Engineer: The target is 2-phospho-L-lactate guanylyltransferase from Methanosphaerula palustris: MTPLAVIPFRPLNPKSRLSGIMTREERELFAAAMLTDVIGAVTAAGCTPLVLATTPYTVASVRVRVTDADLSTALNTLLRDQDGPVLIMMADIPLATKEAITAVISADADVAIVPGRGGGTNAIYLQQGSSFATDYYGQSFMKHCRIAEERNLSLEVIDSFRLYVDIDEEEDLVDLLIHGTGESAALLRSFGFQPISMKGRVSVIRSSP

The starting design is a 77-residue minibinder: SDLHKLEIESYVRRRFYALALKLFLAHVKELRKKGLKDEVAEAFQIGFDIFEERNDEGDPGFRRFKKGVLALHKKLS

This is the structural model for those sequences.
């Protein structure tokens, strides 16, 4: 069965931690560019994308479901009806590639989890969507591991640089500028962002036009 | 090239030290194959600058990265 790739997305006022270096309009364009890169990666890996948006939104040739529920509630409502494989993939992982996602969806375990920083969860692959329920509040990685155990589901943790790198703060932009080849990296460069390196430390600067 | 420097530093920033070491060793191997001695010295300086900037000795990946760089430097010196 073709995996369903569910991608939660916030179209309005996204990425508030970037507000010091990007305008609201720039942040909305950047979030949309990252979503485009993630959709491209999951599609190339053989998944059918479904965007789960918090407000009305349109993506060409991609089904969008709008919800005003919190993330876990919206995902769990969707999962209850999915007897086949589901990939839950965050929209802010623009370094995702076909190869990285293929490694996740090729896992033999009932549940494969890609951790995020700070005890978060960047991706979850489920052999059967209806077997699992998510909990994204707080330290979600350990919660998801516990849920798998409580439900007698086998678990694999996936170690992937490309899928670990979420983009949330100014410092994160450097990773996208260095490793990114998609629309979001191109957009950052068009905004005037460049990586810099000084004495073993990499960071980002923004040049004015 | 500055690309390898930036990539190694990005892996280190995210604490993907095994990838950083793998890229470092491959880069030095390629430079040596080409006889580019000055570039080999510059590559080791990237590693030394990372050790001086980061004090992450509690992380086993960092210790392994540092050990791998220093061992190769001693072997080639």
């Amino acid at each position: 069965m073709t995996p369903l790739a569910v991608i939660p997305f916030r179209p309005l006022n996204p990425k508030s931690r970037l507000s010091g270096i990007m305008t609201r309009e720039e942040r909305e364009l950047f979030a949309a560019a990252m979503l485009t890169d993630v959709i491209g990666a999951v599609t190339a890996a053989g998944c059918t994308p479904l965007v789960l948006a918090t407000t009305p939104y349109t993506v060409a040739s991609v089904r969008v479901r709008v919800t005003d529920a919190d993330l876990s509630t919206a995902l769990n409502t969707l999962l209850r009806d999915q007897d086949g494989p589901v990939l839950i993939m965050m929209a802010d992982i623009p370094l995702a590639t076909k190869e990285a996602i293929t490694a996740v969806i090729s896992a033999d375990a009932d549940v494969a989890i890609v951790p995020g920083r700070g005890g978060g969860t960047n991706a979850i692959y489920l052999q059967q969507g209806s077997s699992f329920a998510t909990d994204y509040y707080g330290q979600s990685f350990m919660k998801h591991c516990r849920i798998a155990e409580e439900r007698n589901l086998s678990l694999e943790v996936i170690d992937s640089f490309r899928l670990y790198v979420d983009i949330d703060e100014e410092e994160d932009l450097v990773d996208l500028l260095i490793h990114g080849t998609g629309e979001s990296a191109a957009l950052l460069r068009s905004f005037g962002f460049q990586p810099i390196s000084m004495k073993g430390r990499v960071s980002v600067i923004r040049s004015s036009p | 090239s500055d690309l390898h420097k930036l990539e190694i530093e990005s892996y280190v920033r995210r604490r993907f030290y095994a990838l950083a070491l793998k890229l470092f060793l491959a880069h030095v191997k390629e430079l040596r194959k080409k006889g580019l001695k000055d570039e080999v010295a510059e590559a080791f300086q990237i590693g030394f600058d990372i050790f001086e900037e980061r004090n992450d000795e509690g992380d086993p990946g960092f210790r392994r990265f540092k050990k791998g760089v220093l061992a190769l430097h001693k072997k080639l010196s």

How does it sit?

Analyst: Mostly along its first helix. Binder Leu6 lies against target Ile178 and Pro195, and binder Ser10, Arg13 and Arg14 face an acidic patch around Asp175. Binder Tyr11, Phe16 and Leu19 surround target Phe161, while the third helix reaches target Lys199 and Arg201. All structures and binding effects here are computed and would need confirming by experiment.

Engineer: The opening trial makes E9L, Y11F and R13N. Binder Glu9 hydrogen-bonds to target Ser197, Tyr11 touches Phe161 and His179, and Arg13 pairs with Glu171, Asp172 and Asp175. What happens?

Analyst: The modelled interface improves, making this the best design so far. Leu9 rests on target Gly200, Arg201 and Val202, Phe11 keeps the same partners, and Asn13 loses the salt bridges. Leucine may suit that stretch, though no edit is isolated.

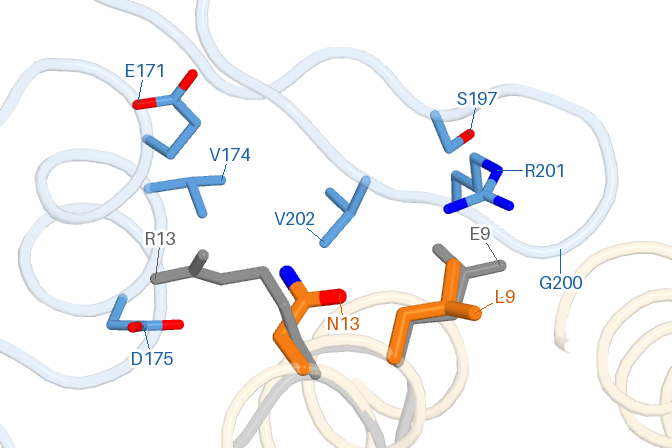
E9L and R13N near target Asp175 and Val202, with old side chains gray, new ones orange and target residues blue. Dashes in these pictures mark polar contacts in a single prediction; the text goes by what most predictions agree on, which may be fewer bonds.

Engineer: What about N13K, I46M and I50V? Binder Asn13 grazes target Val174 and Val202, Ile50 grazes Gly200, and Ile46 has no steady partner.

Analyst: Predicted binding is about the same, so nothing is kept. Lys13 pairs with target Asp175 and bonds to Glu171's backbone, perhaps offset by contacts lost around Gly200.

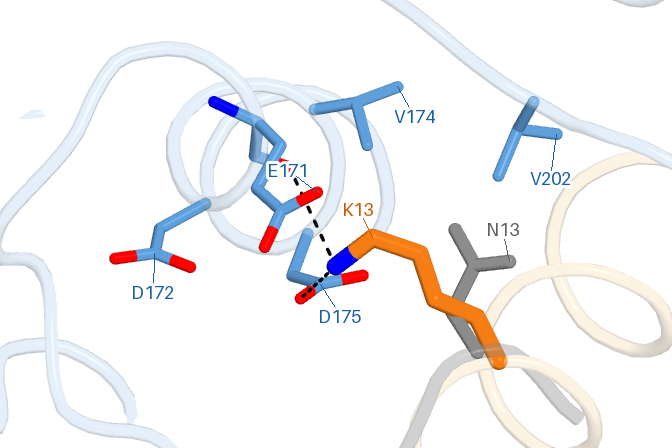
N13K beside target Glu171, Val174 and Asp175.

Engineer: And N13W with F16I? Beyond the lightly engaged Asn13, binder Phe16 sits in a loop against target Ser160, Phe161 and Tyr164.

Analyst: The design is predicted to bind far worse and is dropped. It has no reliable placement, so contacts cannot explain why.

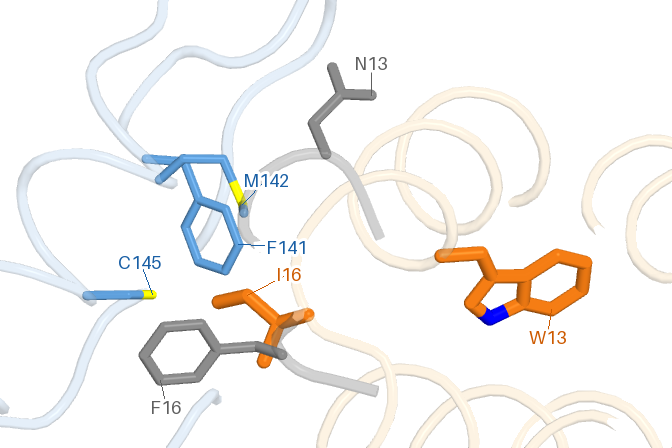
F16I and N13W, with the old binder laid onto the new pose near target Phe141, Met142 and Cys145.

Engineer: How do E7T, R14E and E52L fare? Binder Glu7 touches target His179, Glu52 pairs with Lys199, and Arg14 bridges Asp166, Asp172 and Asp175 near target Arg117.

Analyst: The modelled interface holds level, and the best design so far stays. Thr7 and Leu52 make only glancing contact. Glu14 pairs with Arg117 but sits near Asp175, apparently trading one repulsion for another.

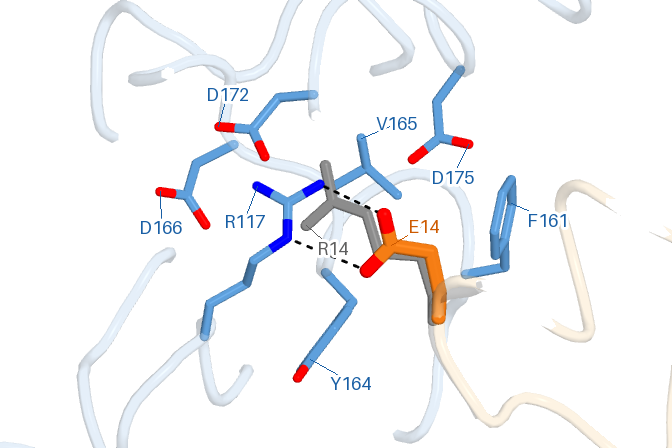
R14E among target Arg117, Asp172 and Asp175.

Engineer: What of V40I and R54Y? Binder Val40 lacks steady contact, while Arg54 bonds to target Gly200's backbone near Arg201.

Analyst: Predicted binding hardly moves, and neither is kept. Tyr54 lies against Arg201 and hydrogen-bonds to it, but binder Arg14 loses Asp166, possibly cancelling the gain.

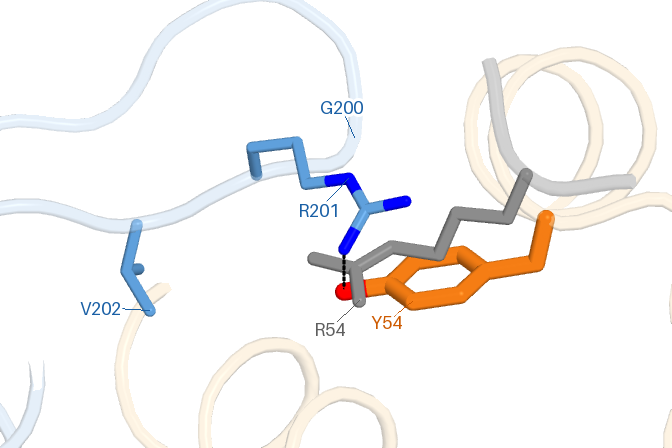
R54Y beside target Gly200 and Arg201.

Engineer: Take L6M, S10R and R14Y. Binder Leu6 touches Ile178 and Pro195, Ser10 hydrogen-bonds to Asp175 and His179, and Arg14 holds the acidic patch.

Analyst: The modelled interface deteriorates sharply, so all are discarded. Met6 shifts off Ile178, Arg10 gains salt bridges but loses His179, and Tyr14 lies against target Arg117, Phe161 and Asp175. The bulkier groups may disturb how the helix sits.

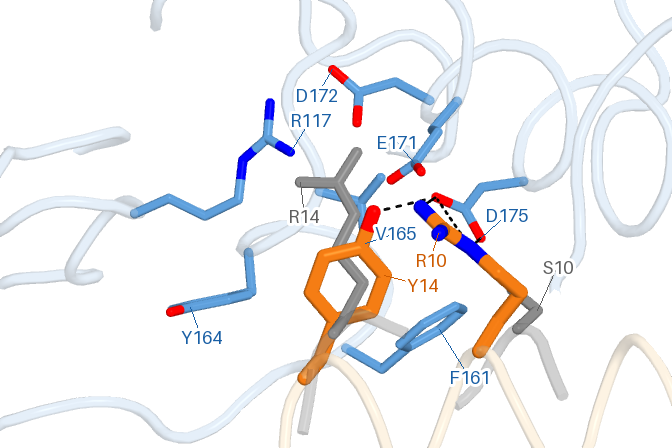
R14Y and S10R near target Arg117, Phe161 and Asp175.

Engineer: And F11Y with R14N? Binder Phe11 touches Phe161 and His179, and Arg14 lies between the target's aspartates and Arg117.

Analyst: Predicted binding is slightly stronger, and both carry forward. Tyr11 keeps those partners, while Asn14 hydrogen-bonds to both Arg117 and Asp175. A neutral amide plausibly suits a site with mixed charges.

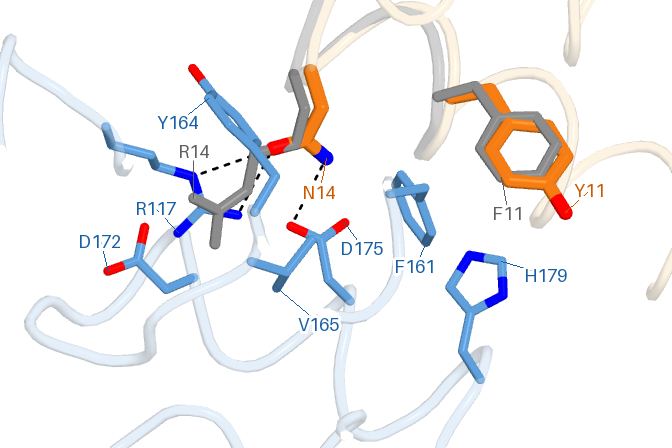
R14N and F11Y near target Arg117, Phe161, Asp175 and His179.

Engineer: What do E7L, F16A and E52Y do? Binder Glu7 touches Ile178 and His179, Phe16 covers Phe161 and Tyr164, and Glu52 pairs with Lys199.

Analyst: They are predicted to destabilize the complex and are dropped. Leu7 keeps only Ile178, Ala16 scarcely reaches Phe161, and Tyr52 loses Lys199. Any of these losses could contribute.

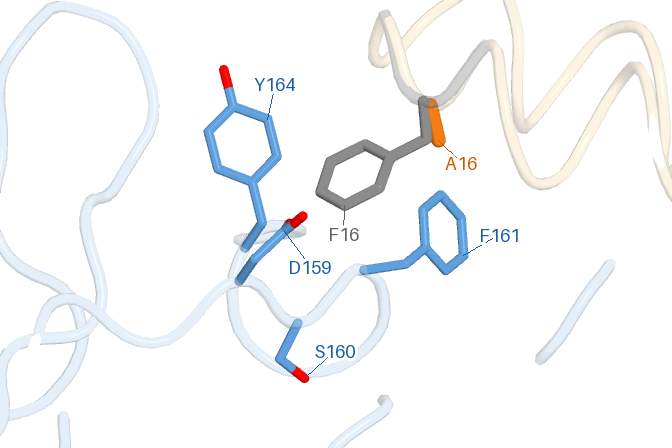
F16A beside target Phe161 and Tyr164.

Engineer: How about L3S, N14Y and F16H? Binder Leu3 brushes Ile178, Asn14 links Arg117 and Asp175, and Phe16 meets the target's aromatic pair.

Analyst: By the model, this design is far less likely to bind, so it goes. Ser3 loses contact, Tyr14 bonds to Asp175 but only leans on Arg117, and His16 keeps just Phe161. Both Tyr14 variants fare badly, suggesting excess bulk, though each carries other edits.

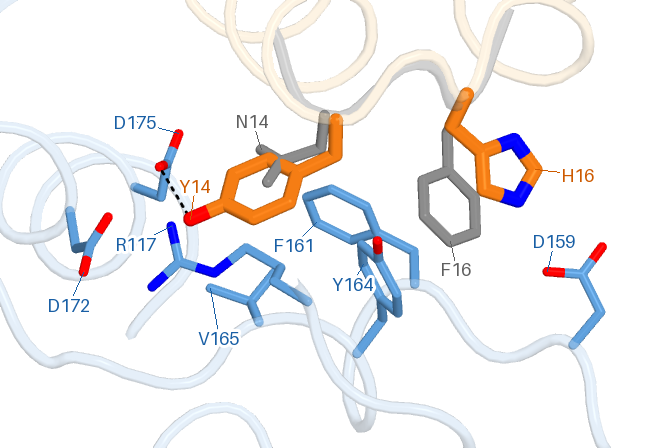
N14Y and F16H near target Arg117, Phe161 and Tyr164.

Engineer: Consider H4A, N14S and V28I. Of these binder residues, only Asn14 has steady target contacts, including its hydrogen bonds.

Analyst: Predicted binding is weaker, and none is kept. Ser14 still touches Phe161 and Tyr164 but seems too short to link Arg117 and Asp175.

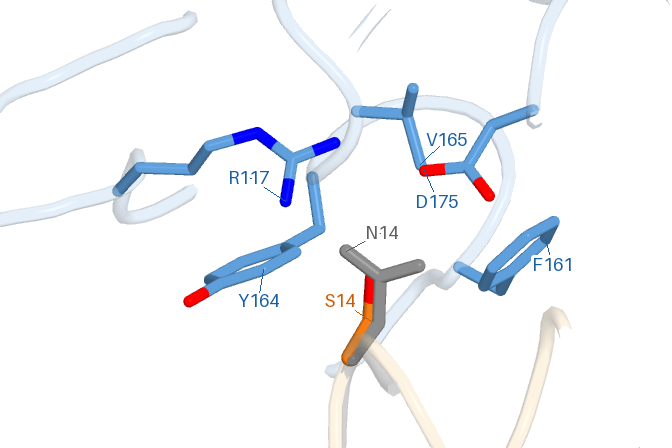
N14S near target Arg117 and Asp175.

Engineer: And F16R with D49Q? Binder Phe16 lies on the aromatic pair, and Asp49 against Lys199.

Analyst: The modelled interface deteriorates, so both are dropped. Arg16 retains the aromatic neighbours and pairs with target Asp159, and Gln49 bonds to Gly200's backbone. These gains may not repay losing the phenyl ring and binder Glu52's salt bridge.

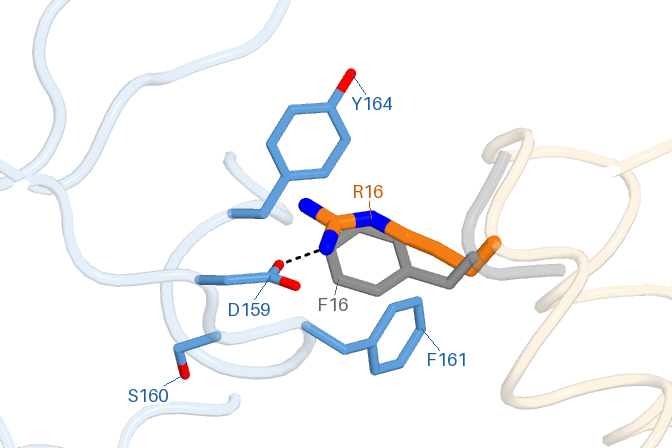
F16R beside target Asp159, Phe161 and Tyr164.

Engineer: What about N14R, I50V and G58D? Binder Asn14 bonds to Arg117 and Asp175, Ile50 grazes Gly200, and Gly58 has no steady partner.

Analyst: This is predicted to bind worse and is set aside. Arg14 regains its salt bridges, while the other positions gain nothing. Repulsion from target Arg117 is a plausible cost.

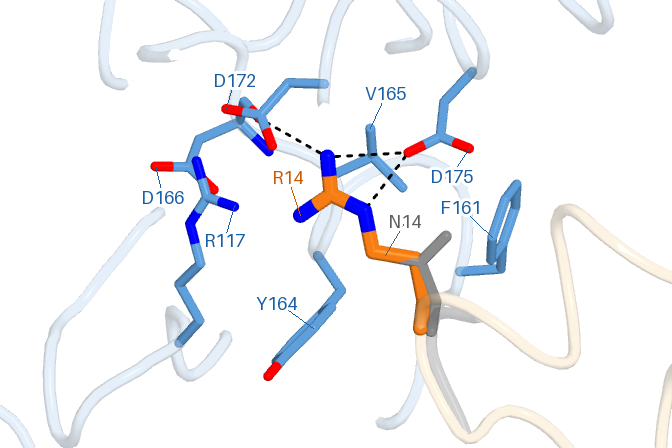
N14R among target Arg117, Asp166, Asp172 and Asp175.

Engineer: How do L9W and D49E fare? Binder Leu9 rests on target Gly200 through Val202, and Asp49 on Lys199.

Analyst: The pair is predicted to destabilize the complex and is not kept. Glu49 bonds to Gly200's backbone, but Trp9 loses Arg201 and binder Glu52 its salt bridge. The large ring may unsettle this edge.

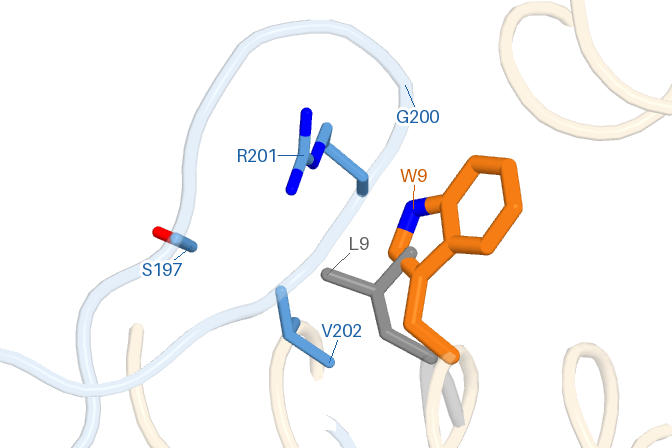
L9W beside target Gly200, Arg201 and Val202.

Engineer: And S1D, L9E and F48R? Only binder Leu9 has steady contacts, along that same stretch.

Analyst: Predicted binding weakens, so the best design so far stands. Glu9 keeps those neighbours and bonds to target Ser197, but partly burying a charge may be costly. Arg48 has no steady target contact, though it could disturb the binder's fold.

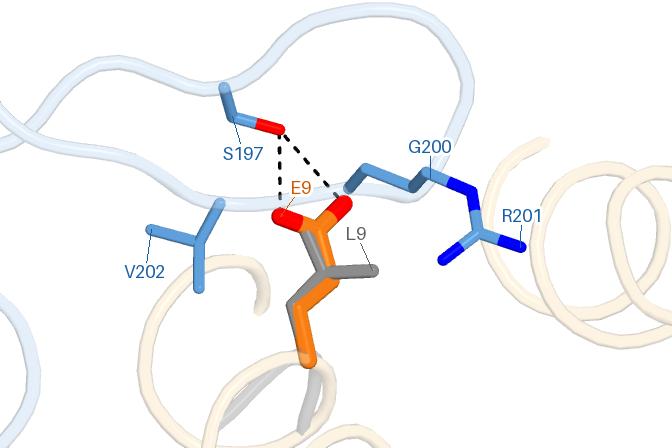
L9E near target Ser197 and Val202.

Engineer: What do L3Q, N13R and I50V do? Binder Leu3 brushes Ile178, Ile50 grazes Gly200, and Asn13 now lacks steady contact.

Analyst: They are predicted to stabilize the complex, and all carry forward. Gln3 bonds to Ile178's backbone, while Arg13 lies on Val174 and pairs with Asp175, despite nearby Arg117. Either could help, although lysine's similar salt bridge brings no net gain in its trial. Val50 remains peripheral.

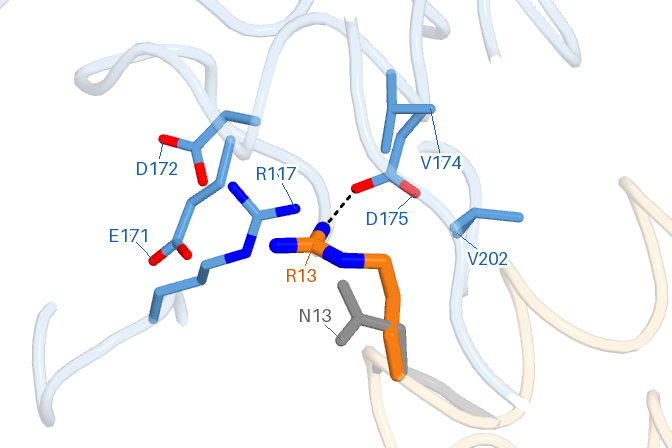
N13R near target Arg117, Val174 and Asp175.

Engineer: What of E7Y and L19M? Binder Glu7 touches Ile178 and His179, and Leu19 touches Phe161.

Analyst: Predicted binding is essentially unchanged, and neither is kept. Both replacements keep the same partners, suggesting some tolerance here.

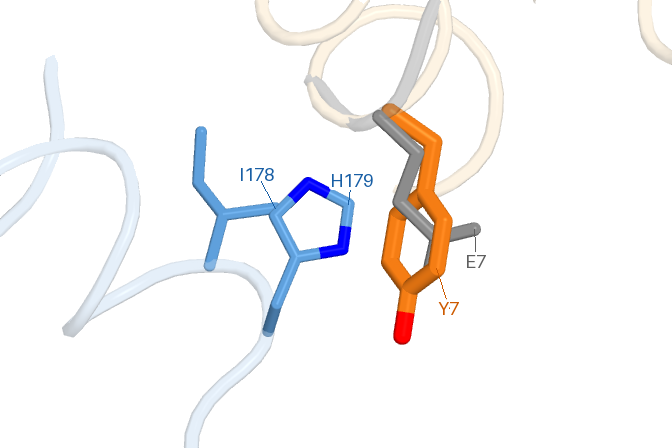
E7Y beside target Ile178 and His179.

Engineer: And L6Q with R13Y? Binder Leu6 rests on Ile178 and Pro195, and Arg13 pairs with Asp175.

Analyst: Predicted binding is much weaker, so both are discarded. Gln6 puts a polar group on a nonpolar surface, and Tyr13 only skims the acidic patch. Since Asn13 is tolerated without a salt bridge, tyrosine's bulk or the loss of leucine may matter more.

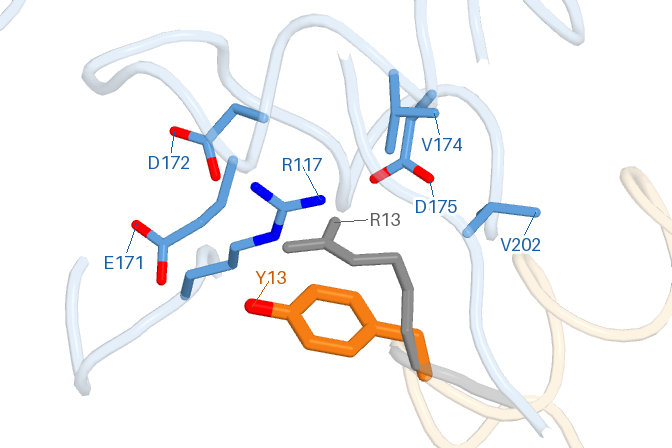
R13Y near target Arg117, Glu171 and Asp175.

Engineer: Which design is best overall?

Analyst: The one differing from the start by L3Q, E9L, R14N and I50V. It has a confidently modelled interface and is predicted to bind far better than the start: SDQHKLEILSYVRNRFYALALKLFLAHVKELRKKGLKDEVAEAFQIGFDVFEERNDEGDPGFRRFKKGVLALHKKLS

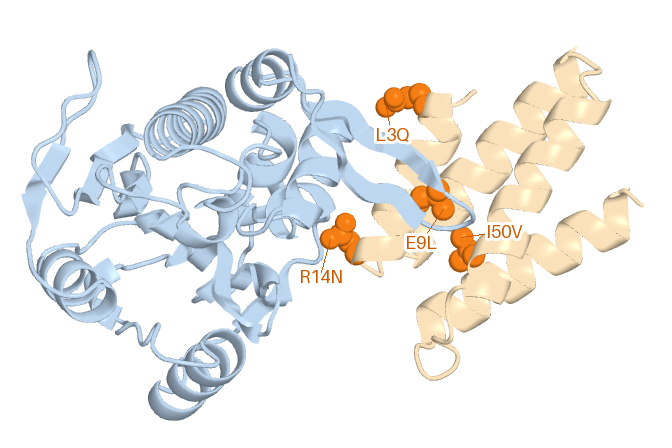
The final complex, with the target pale blue, the binder pale orange and side chains that differ from the start as orange spheres.

Engineer: What does this target want from a binder?

Analyst: The predictions favor a first helix that combines nonpolar packing with compact polar groups. Binder Leu6 and Leu9 cover target Ile178, Pro195 and Val202. Binder Ser10, Arg13 and Asn14 engage Asp175, with the neutral Asn14 also bonding to Arg117, and Gln3 reaches the target backbone. Binder Tyr11, Phe16 and Leu19 supply aromatic and aliphatic surface around Phe161, while acidic Glu52 and Glu53 meet target Lys199 and Arg201.

They disfavor designs with large rings at binder positions 9, 13 or 14, glutamate at 9, arginine at 10, serine at 14, or replacements for Leu6 or Phe16. Because the edits come in groups, each preference remains an inference.